Side-chain requirements of a nanobody designed against an IS66 family transposase

The target is an IS66 family transposase from Acidiferrobacter sp., with the sequence: CPPPSRCAMACRATPPAFDTVTSSCLAHARRKYVELTETFPEEVRFVLETLREVYITDARAHQEGLTPELRLLRHQAESAPRMAILEQWMRTQFEERRIEPNSTLGAAIRYMQKRWPELTLFLRVPGAPLDNNAKGF

The starting nanobody, numbered sequentially along its chain, is: QVQLQESGGGLVQPGGSLRLSCAASGTISRFSILGWYRQAPGKERELVASILNVGNTVYAESVEGRFTISRDNVKNTLYLQMNSLKPEDTAMYYCRDFNSNSWGQGTQVTVSS

In silico complex, binder last:
């Protein structure tokens, strides 16, 4: 993800009819976890590897020249299972008291949970970007 | 590179049970997502169940309540307990390590009277 200002713009789901101030994106969410690598290395590794595979899927779909509709189907097949497990994992961290809610990792997880509908739009809307700066369609 | 080998498939009557195993050679992180897929003749491969750890599992709607995925990190093995089997469960079943994107070669499950 580019700098925070571009990342916020890159997460828009429906330009130009979209009148909402900047939305979240996966790249911005990913950056929050990178900053935590030394403190929570295994948790961060899981999250970052999960997101990396989503980006790899997206890059391959663009490289193959898939239409927006076909890219959506590719993500539903490959990325949706990963995102479903990640979502459940995030809930488990709090429900089973595996992390402190006020920790830096807790804050990063809450950020993703609060913005989950926007962060997962690419699984529901053809052509929705993972972030707004995905110029490598 | 992780190598995966499925076992436990076979012929079973409707309503019966089978337990599939997937043995892994090589290191599988306890933070890798593991899963079972199946492919019936003429159909696309579909996800059946996936697991990160106890409490973090996802099931296809068609198998929820009948199948249970589990993993044993000491034995480095993934399991699929399949109960109340139906003819539509007939397929080649594959295990997958999502982290390494490795697949097994499959084990056949046939549910037939």
């Amino acid at each position: 993800c580019p700098p925070p200002s571009r990342c916020a713009m890159a997460c828009r789901a429906t330009p130009p009819a979209f009148d909402t101030v900047t939305s979240s994106c996966l790249a911005h969410a990913r950056r929050k976890y990178v900053e935590l690598t030394e403190t929570f290395p295994e948790e961060v590794r899981f999250v970052l590897e999960t997101l990396r595979e989503v980006y790899i899927t997206d890059a391959r779909a663009h490289q193959e020249g898939l239409t927006p509709e076909l890219r959506l189907l590719r993500h539903q097949a490959e990325s949706a299972p990963r995102m479903a497990i990640l979502e459940q994992w995030m809930r488990t961290q709090f429900e089973e008291r595996r992390i402190e809610p006020n920790s830096t990792l807790g804050a990063a997880i809450r950020y993703m949970q609060k913005r989950w509908p926007e962060l997962t739009l690419f699984l529901r809307v053809p052509g929705a970007p993972l972030d707004n700066n995905a110029k490598g369609f | 590179q992780v190598q995966l080998q499925e076992s436990g498939g076979g012929l079973v009557q409707p309503g019966g049970s089978l337990r599939l195993s997937c043995a892994a050679s090589g290191t599988i992180s306890r933070f890798s997502i593991l899963g079972w897929y199946r492919q019936a003749p003429g159909k696309e491969r579909e996800l059946v169940a996936s697991i990160l750890n106890v409490g973090n599992t996802v099931y296809a709607e068609s198998v929820e309540g009948r199948f249970t995925i589990s993993r044993d990190n000491v034995k480095n093995t993934l399991y699929l307990q399949m109960n109340s089997l139906k003819p539509e469960d007939t397929a080649m079943y594959y295990c997958r390590d999502f982290n390494s994107n490795s697949w097994g070669q499959g084990t056949q499950v046939t549910v037939s009277s």

Binding has not been measured, and every structure and outcome described here is a computational prediction.

The first candidate, I33L+S50R, has much weaker predicted binding than the starting design, which remains the incumbent. Binder I33 in CDR1 rests against target F46 and I85, and S50 in CDR2 also meets I85. The candidate cannot be placed reliably on the target. A long, charged arginine may suit this nonpolar patch poorly, although the different branching of leucine could also contribute.

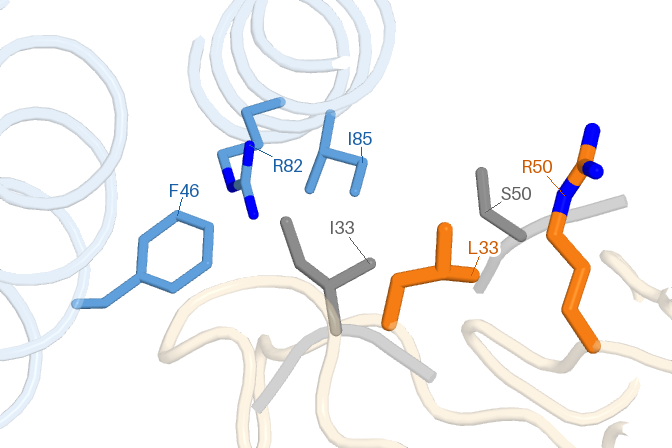
I33L+S50R beside target F46, R82 and I85, with old side chains in gray, new ones in orange and target residues in blue. The close-ups each come from a single predicted structure, whose polar contacts are dashed; only those that persist from model to model count as bonds in the text.

With L52I+V54I, predicted affinity decreases. In CDR2, L52 lies against the hydrophobic target residues F46, I85 and W89, whereas V54 only grazes target R98. The new contacts are uncertain. Moving the side-chain branch closer to the backbone at position 52 may spoil the fit, but the two replacements are not tested separately.

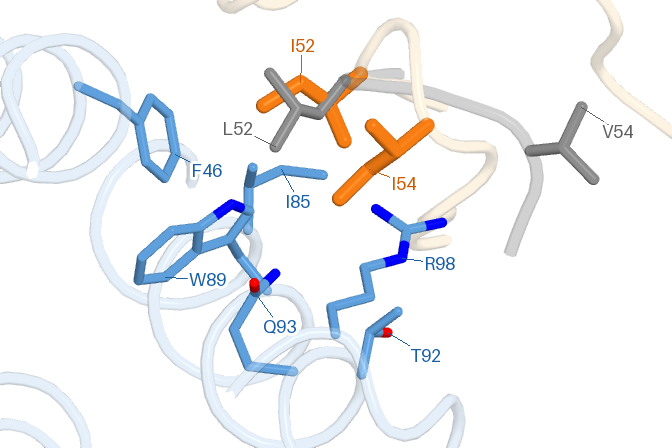
L52I+V54I with target F46, I85, W89 and R98.

F98D sharply decreases predicted affinity. The binder's F98, in CDR3, leans on target P81 and R82, and no dependable arrangement emerges for the aspartate variant. Although an acid could in principle pair with that arginine, the result suggests that a short, charged group is a poor substitute for the ring's broad nonpolar surface.

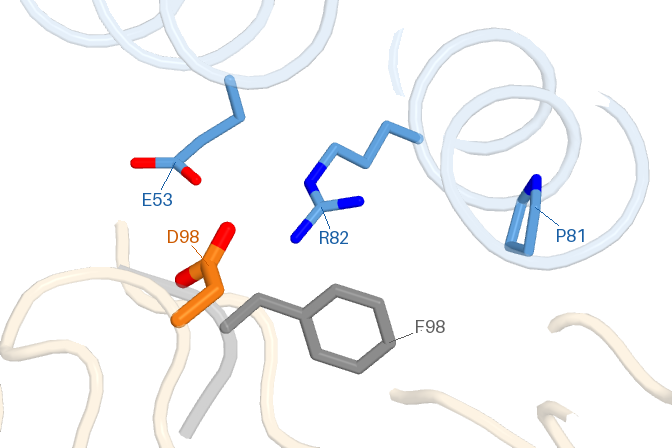
F98D with target E53, P81 and R82.

Predicted binding is much weaker with S50N. The small CDR2 serine sits against target I85, and with asparagine in its place the complex is no longer modelled with confidence. This position probably has little tolerance for a larger polar group, a reading that also fits the earlier candidate containing S50R.

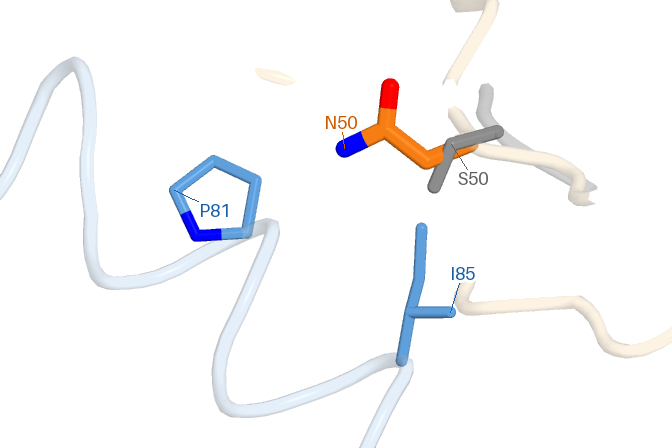
S50N with target P81 and I85.

V58A+N99P brings a large decrease in predicted affinity. Binder V58 in CDR2 covers target A84 and I85, while N99 in CDR3 only brushes target E49 and E53. The candidate's placement is unresolved. Alanine offers less hydrophobic surface and proline restricts the loop backbone, so either could be responsible.

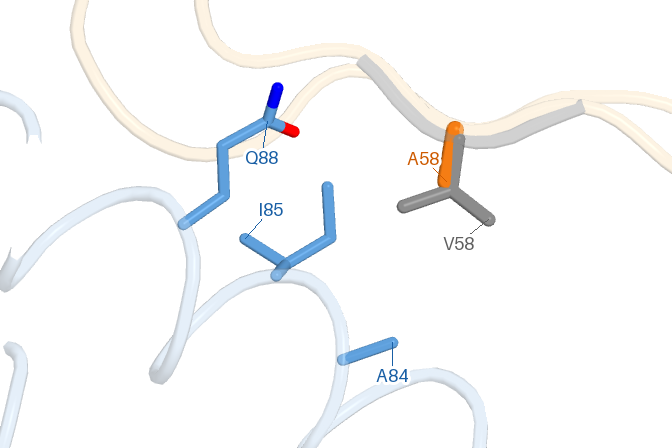
V58A, laid onto the earlier design's pose, with target A84, I85 and Q88.

With G55H, predicted affinity increases, and this candidate becomes the incumbent. The CDR2 glycine makes a backbone hydrogen bond to target Q88; histidine instead reaches target E96, lying against it and forming a hydrogen bond. Adding a polar side chain beside this acid plausibly extends the interface, even though binder S50 loses its contact with target I85.

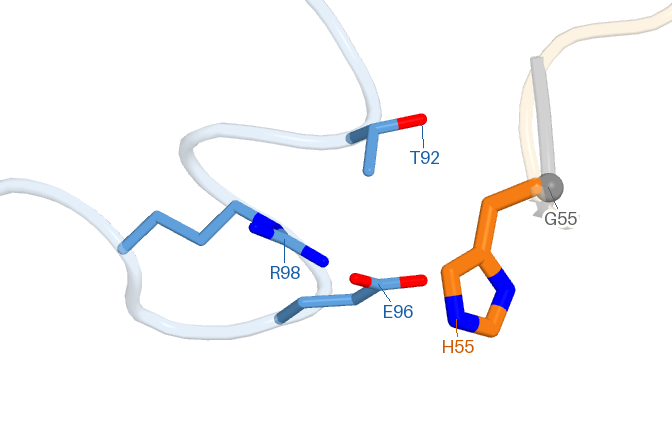
G55H with target T92, E96 and R98.

T57Y makes predicted binding much weaker. In the incumbent, this CDR2 threonine forms a backbone hydrogen bond to target Q88, while the tyrosine variant has no trustworthy docked position. Such a bond does not require threonine, so the bulky ring may instead crowd its neighbours or alter the local conformation.

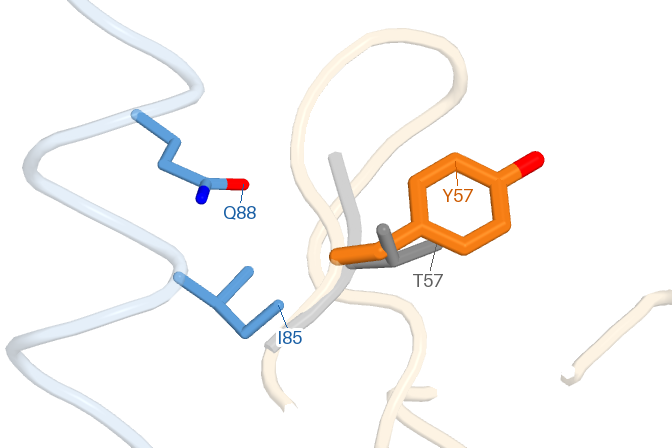
T57Y, laid onto the earlier design's pose, with target I85 and Q88.

For F31Y+L52G, predicted affinity decreases steeply. Binder F31 in CDR1 contacts target E42 and F46, and L52 spans target F46, I85 and W89. The replacements' contacts cannot be assigned. Removing the leucine side chain would be expected to leave a gap at the hydrophobic patch, though the added tyrosine hydroxyl may carry its own cost.

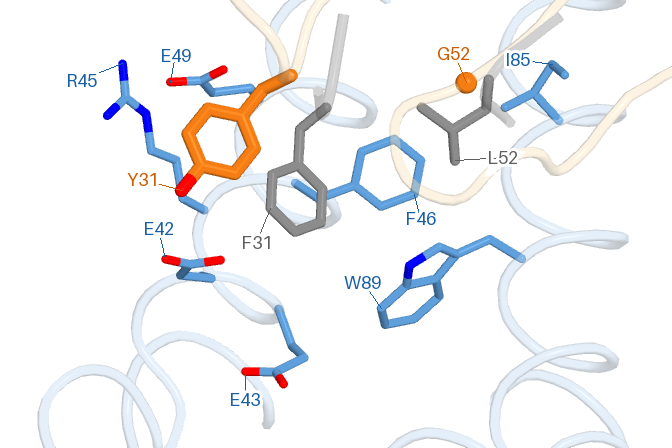
F31Y+L52G with target E42, F46, I85 and W89.

The candidate I51T+N99K shows weaker predicted binding. Position 51 in CDR2 scarcely reaches target I85 with either side chain, while lysine at binder position 99 turns a marginal contact with target E49 into a salt bridge. These contacts do not explain the decrease; one possibility is that isoleucine supports the nanobody's own structure better than threonine.

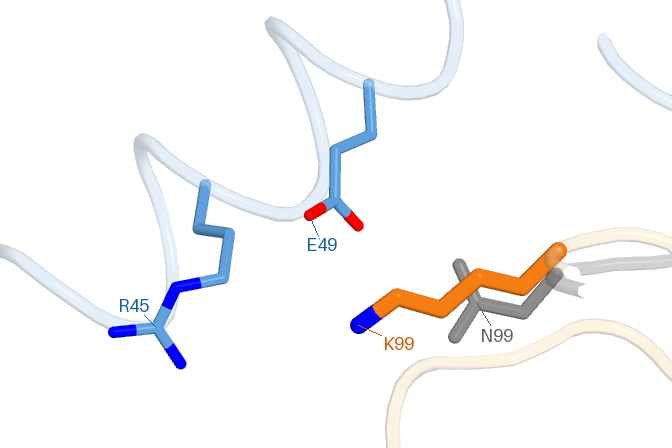
N99K with target R45 and E49.

L52F leaves predicted affinity essentially unchanged and is not carried forward. Phenylalanine meets the same target residues as leucine, namely F46, I85 and W89. The patch appears to accept either an aliphatic or an aromatic partner here, with no evident benefit from the larger ring.

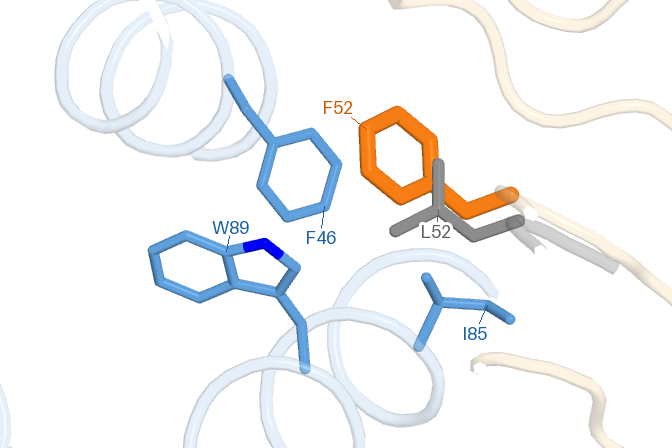
L52F with target F46, I85 and W89.

With I33V, predicted binding is far weaker. The incumbent's I33 touches target R82 and I85, but valine retains only I85, and binder F31 also loses contact with target F46. The extra carbon of isoleucine thus seems to help seat this stretch of CDR1, so that even a conservative shortening is costly.

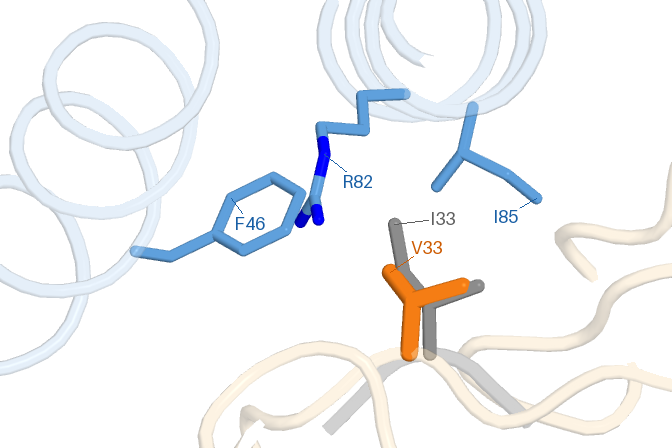
I33V with target F46, R82 and I85.

R30N+N99D greatly decreases predicted affinity. Binder R30 in CDR1 forms a salt bridge with target E42, whereas asparagine finds no stable partner. In CDR3, aspartate puts a negative charge near target E49, which the neutral N99 hardly touches. Both replacements seem ill suited to these acidic residues, though their shares of the loss are unknown.

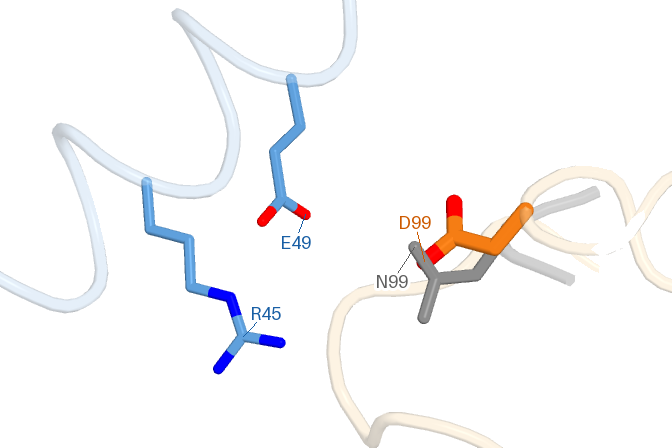
N99D with target R45 and E49.

Predicted binding is weaker with F98P. The phenylalanine's contacts with target P81 and R82 give way to a proline contact with target E53, and binder R96 loses its salt bridge to target E78. Proline may reshape CDR3 and, like aspartate before it, lacks a long nonpolar side chain to lay along R82.

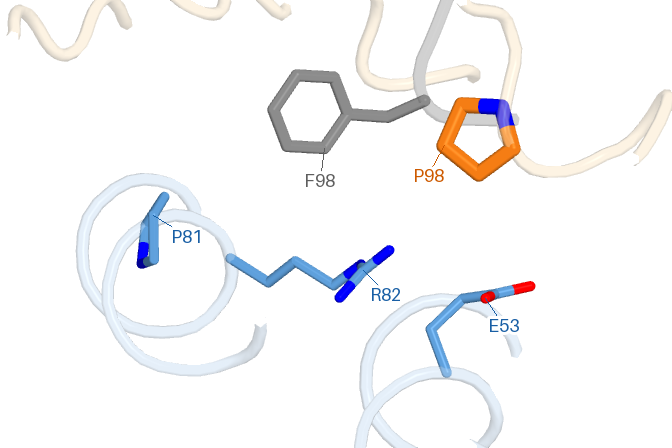
F98P with target E53, P81 and R82.

After N56S, predicted binding is about the same, and the incumbent stays. The CDR2 asparagine hydrogen-bonds to target T92 and the backbone of Q88, and rests against Q88 and W89. Serine keeps only the packing with Q88, and binder T57 loses its backbone bond to that residue. New contacts, from binder S50 to target I85 and from binder H55 to target T92, may compensate.

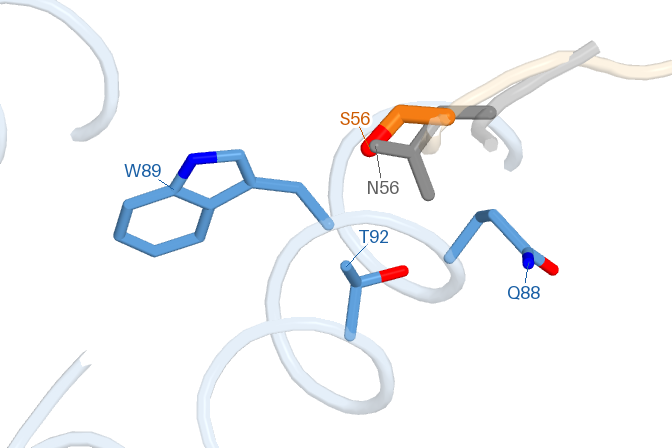
N56S with target Q88, W89 and T92.

N56A gives stronger predicted binding and joins G55H in the incumbent. Alanine gives up the asparagine's hydrogen bonds but still touches target W89. As with serine, binder S50 regains target I85 and binder T57 loses its bond to target Q88, so those shifts alone cannot explain the gain. A small nonpolar group may simply suit the tryptophan's surroundings better than a polar one that must shed water.

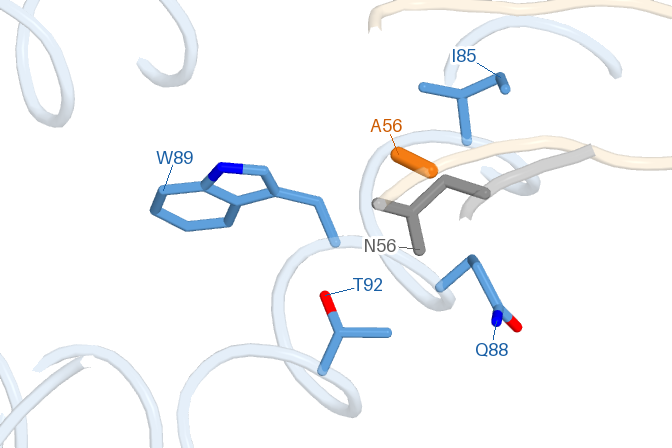
N56A with target I85, Q88, W89 and T92.

Predicted affinity increases with N53D+F98M, and both replacements are carried forward. Binder N53 in CDR2 has no lasting target contact, whereas aspartate forms a salt bridge with target R98. In CDR3, methionine preserves the packing and backbone hydrogen bond with target R82 but leaves P81. Elsewhere, binder F31 gains target W89, A56 moves from W89 to I85, and T57 recovers its bond to Q88, while binder S50 leaves I85 and H55 loses its hydrogen bond to target E96. The new charge pair is a plausible source of the gain, but neither replacement is tested alone.

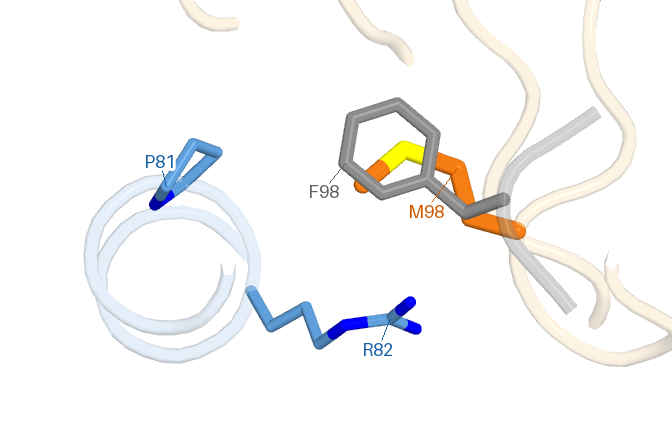
F98M with target P81 and R82.

The reversion H55G weakens predicted binding. Histidine lies against target T92 and E96, whereas glycine offers only a backbone hydrogen bond to T92. Binder S50 regains target I85, but the salt bridge from binder D53 to target R98 and a hydrogen bond from binder N99 to target E49 disappear. Histidine therefore appears useful even without its hydrogen bond, perhaps by helping to position CDR2.

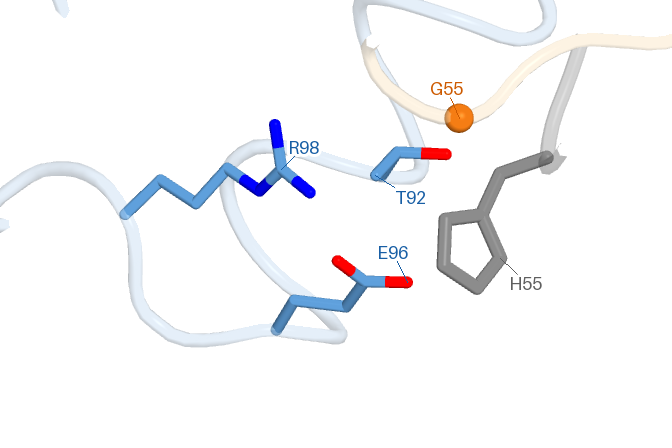
H55G with target T92, E96 and R98.

The best design overall carries N53D+G55H+N56A+F98M, with a confidently modelled interface and much stronger predicted binding than the start. Its sequence is: QVQLQESGGGLVQPGGSLRLSCAASGTISRFSILGWYRQAPGKERELVASILDVHATVYAESVEGRFTISRDNVKNTLYLQMNSLKPEDTAMYYCRDMNSNSWGQGTQVTVSS

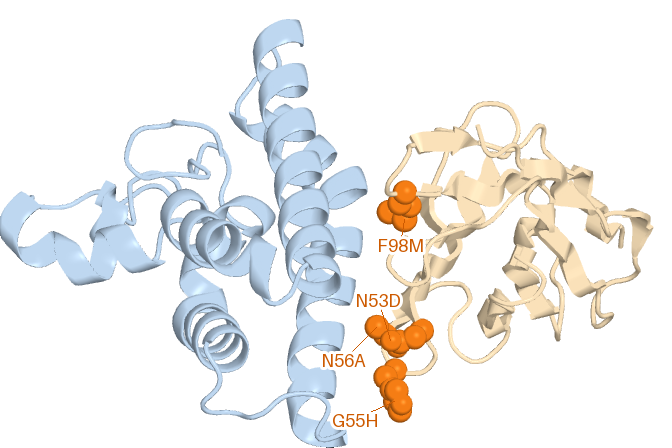
The whole final complex, with the target in pale blue, the binder in pale orange and the side chains that differ from the start as orange spheres.

The predictions favor a binder that covers the helical patch of target F46, I85 and W89 with well-fitted hydrophobic side chains: phenylalanine at binder position 31, isoleucine at 33, leucine or phenylalanine at 52, alanine at 56 and valine at 58. Around this core, they favor histidine at 55 against target T92 and E96, and a long nonpolar residue at 98 along target R82. The preferred design also pairs binder R30, D53 and R96 with target E42, R98 and E78, respectively, although no candidate isolates these salt bridges and adding one does not guarantee a gain.

The predictions argue against shortening binder I33, placing a larger polar residue at 50, or using glycine at 55, tyrosine at 57, or aspartate or proline at 98. Paired replacements suggest, less firmly, avoiding the loss of hydrophobic bulk at 52 and 58 and a negative charge at 99 beside target E49.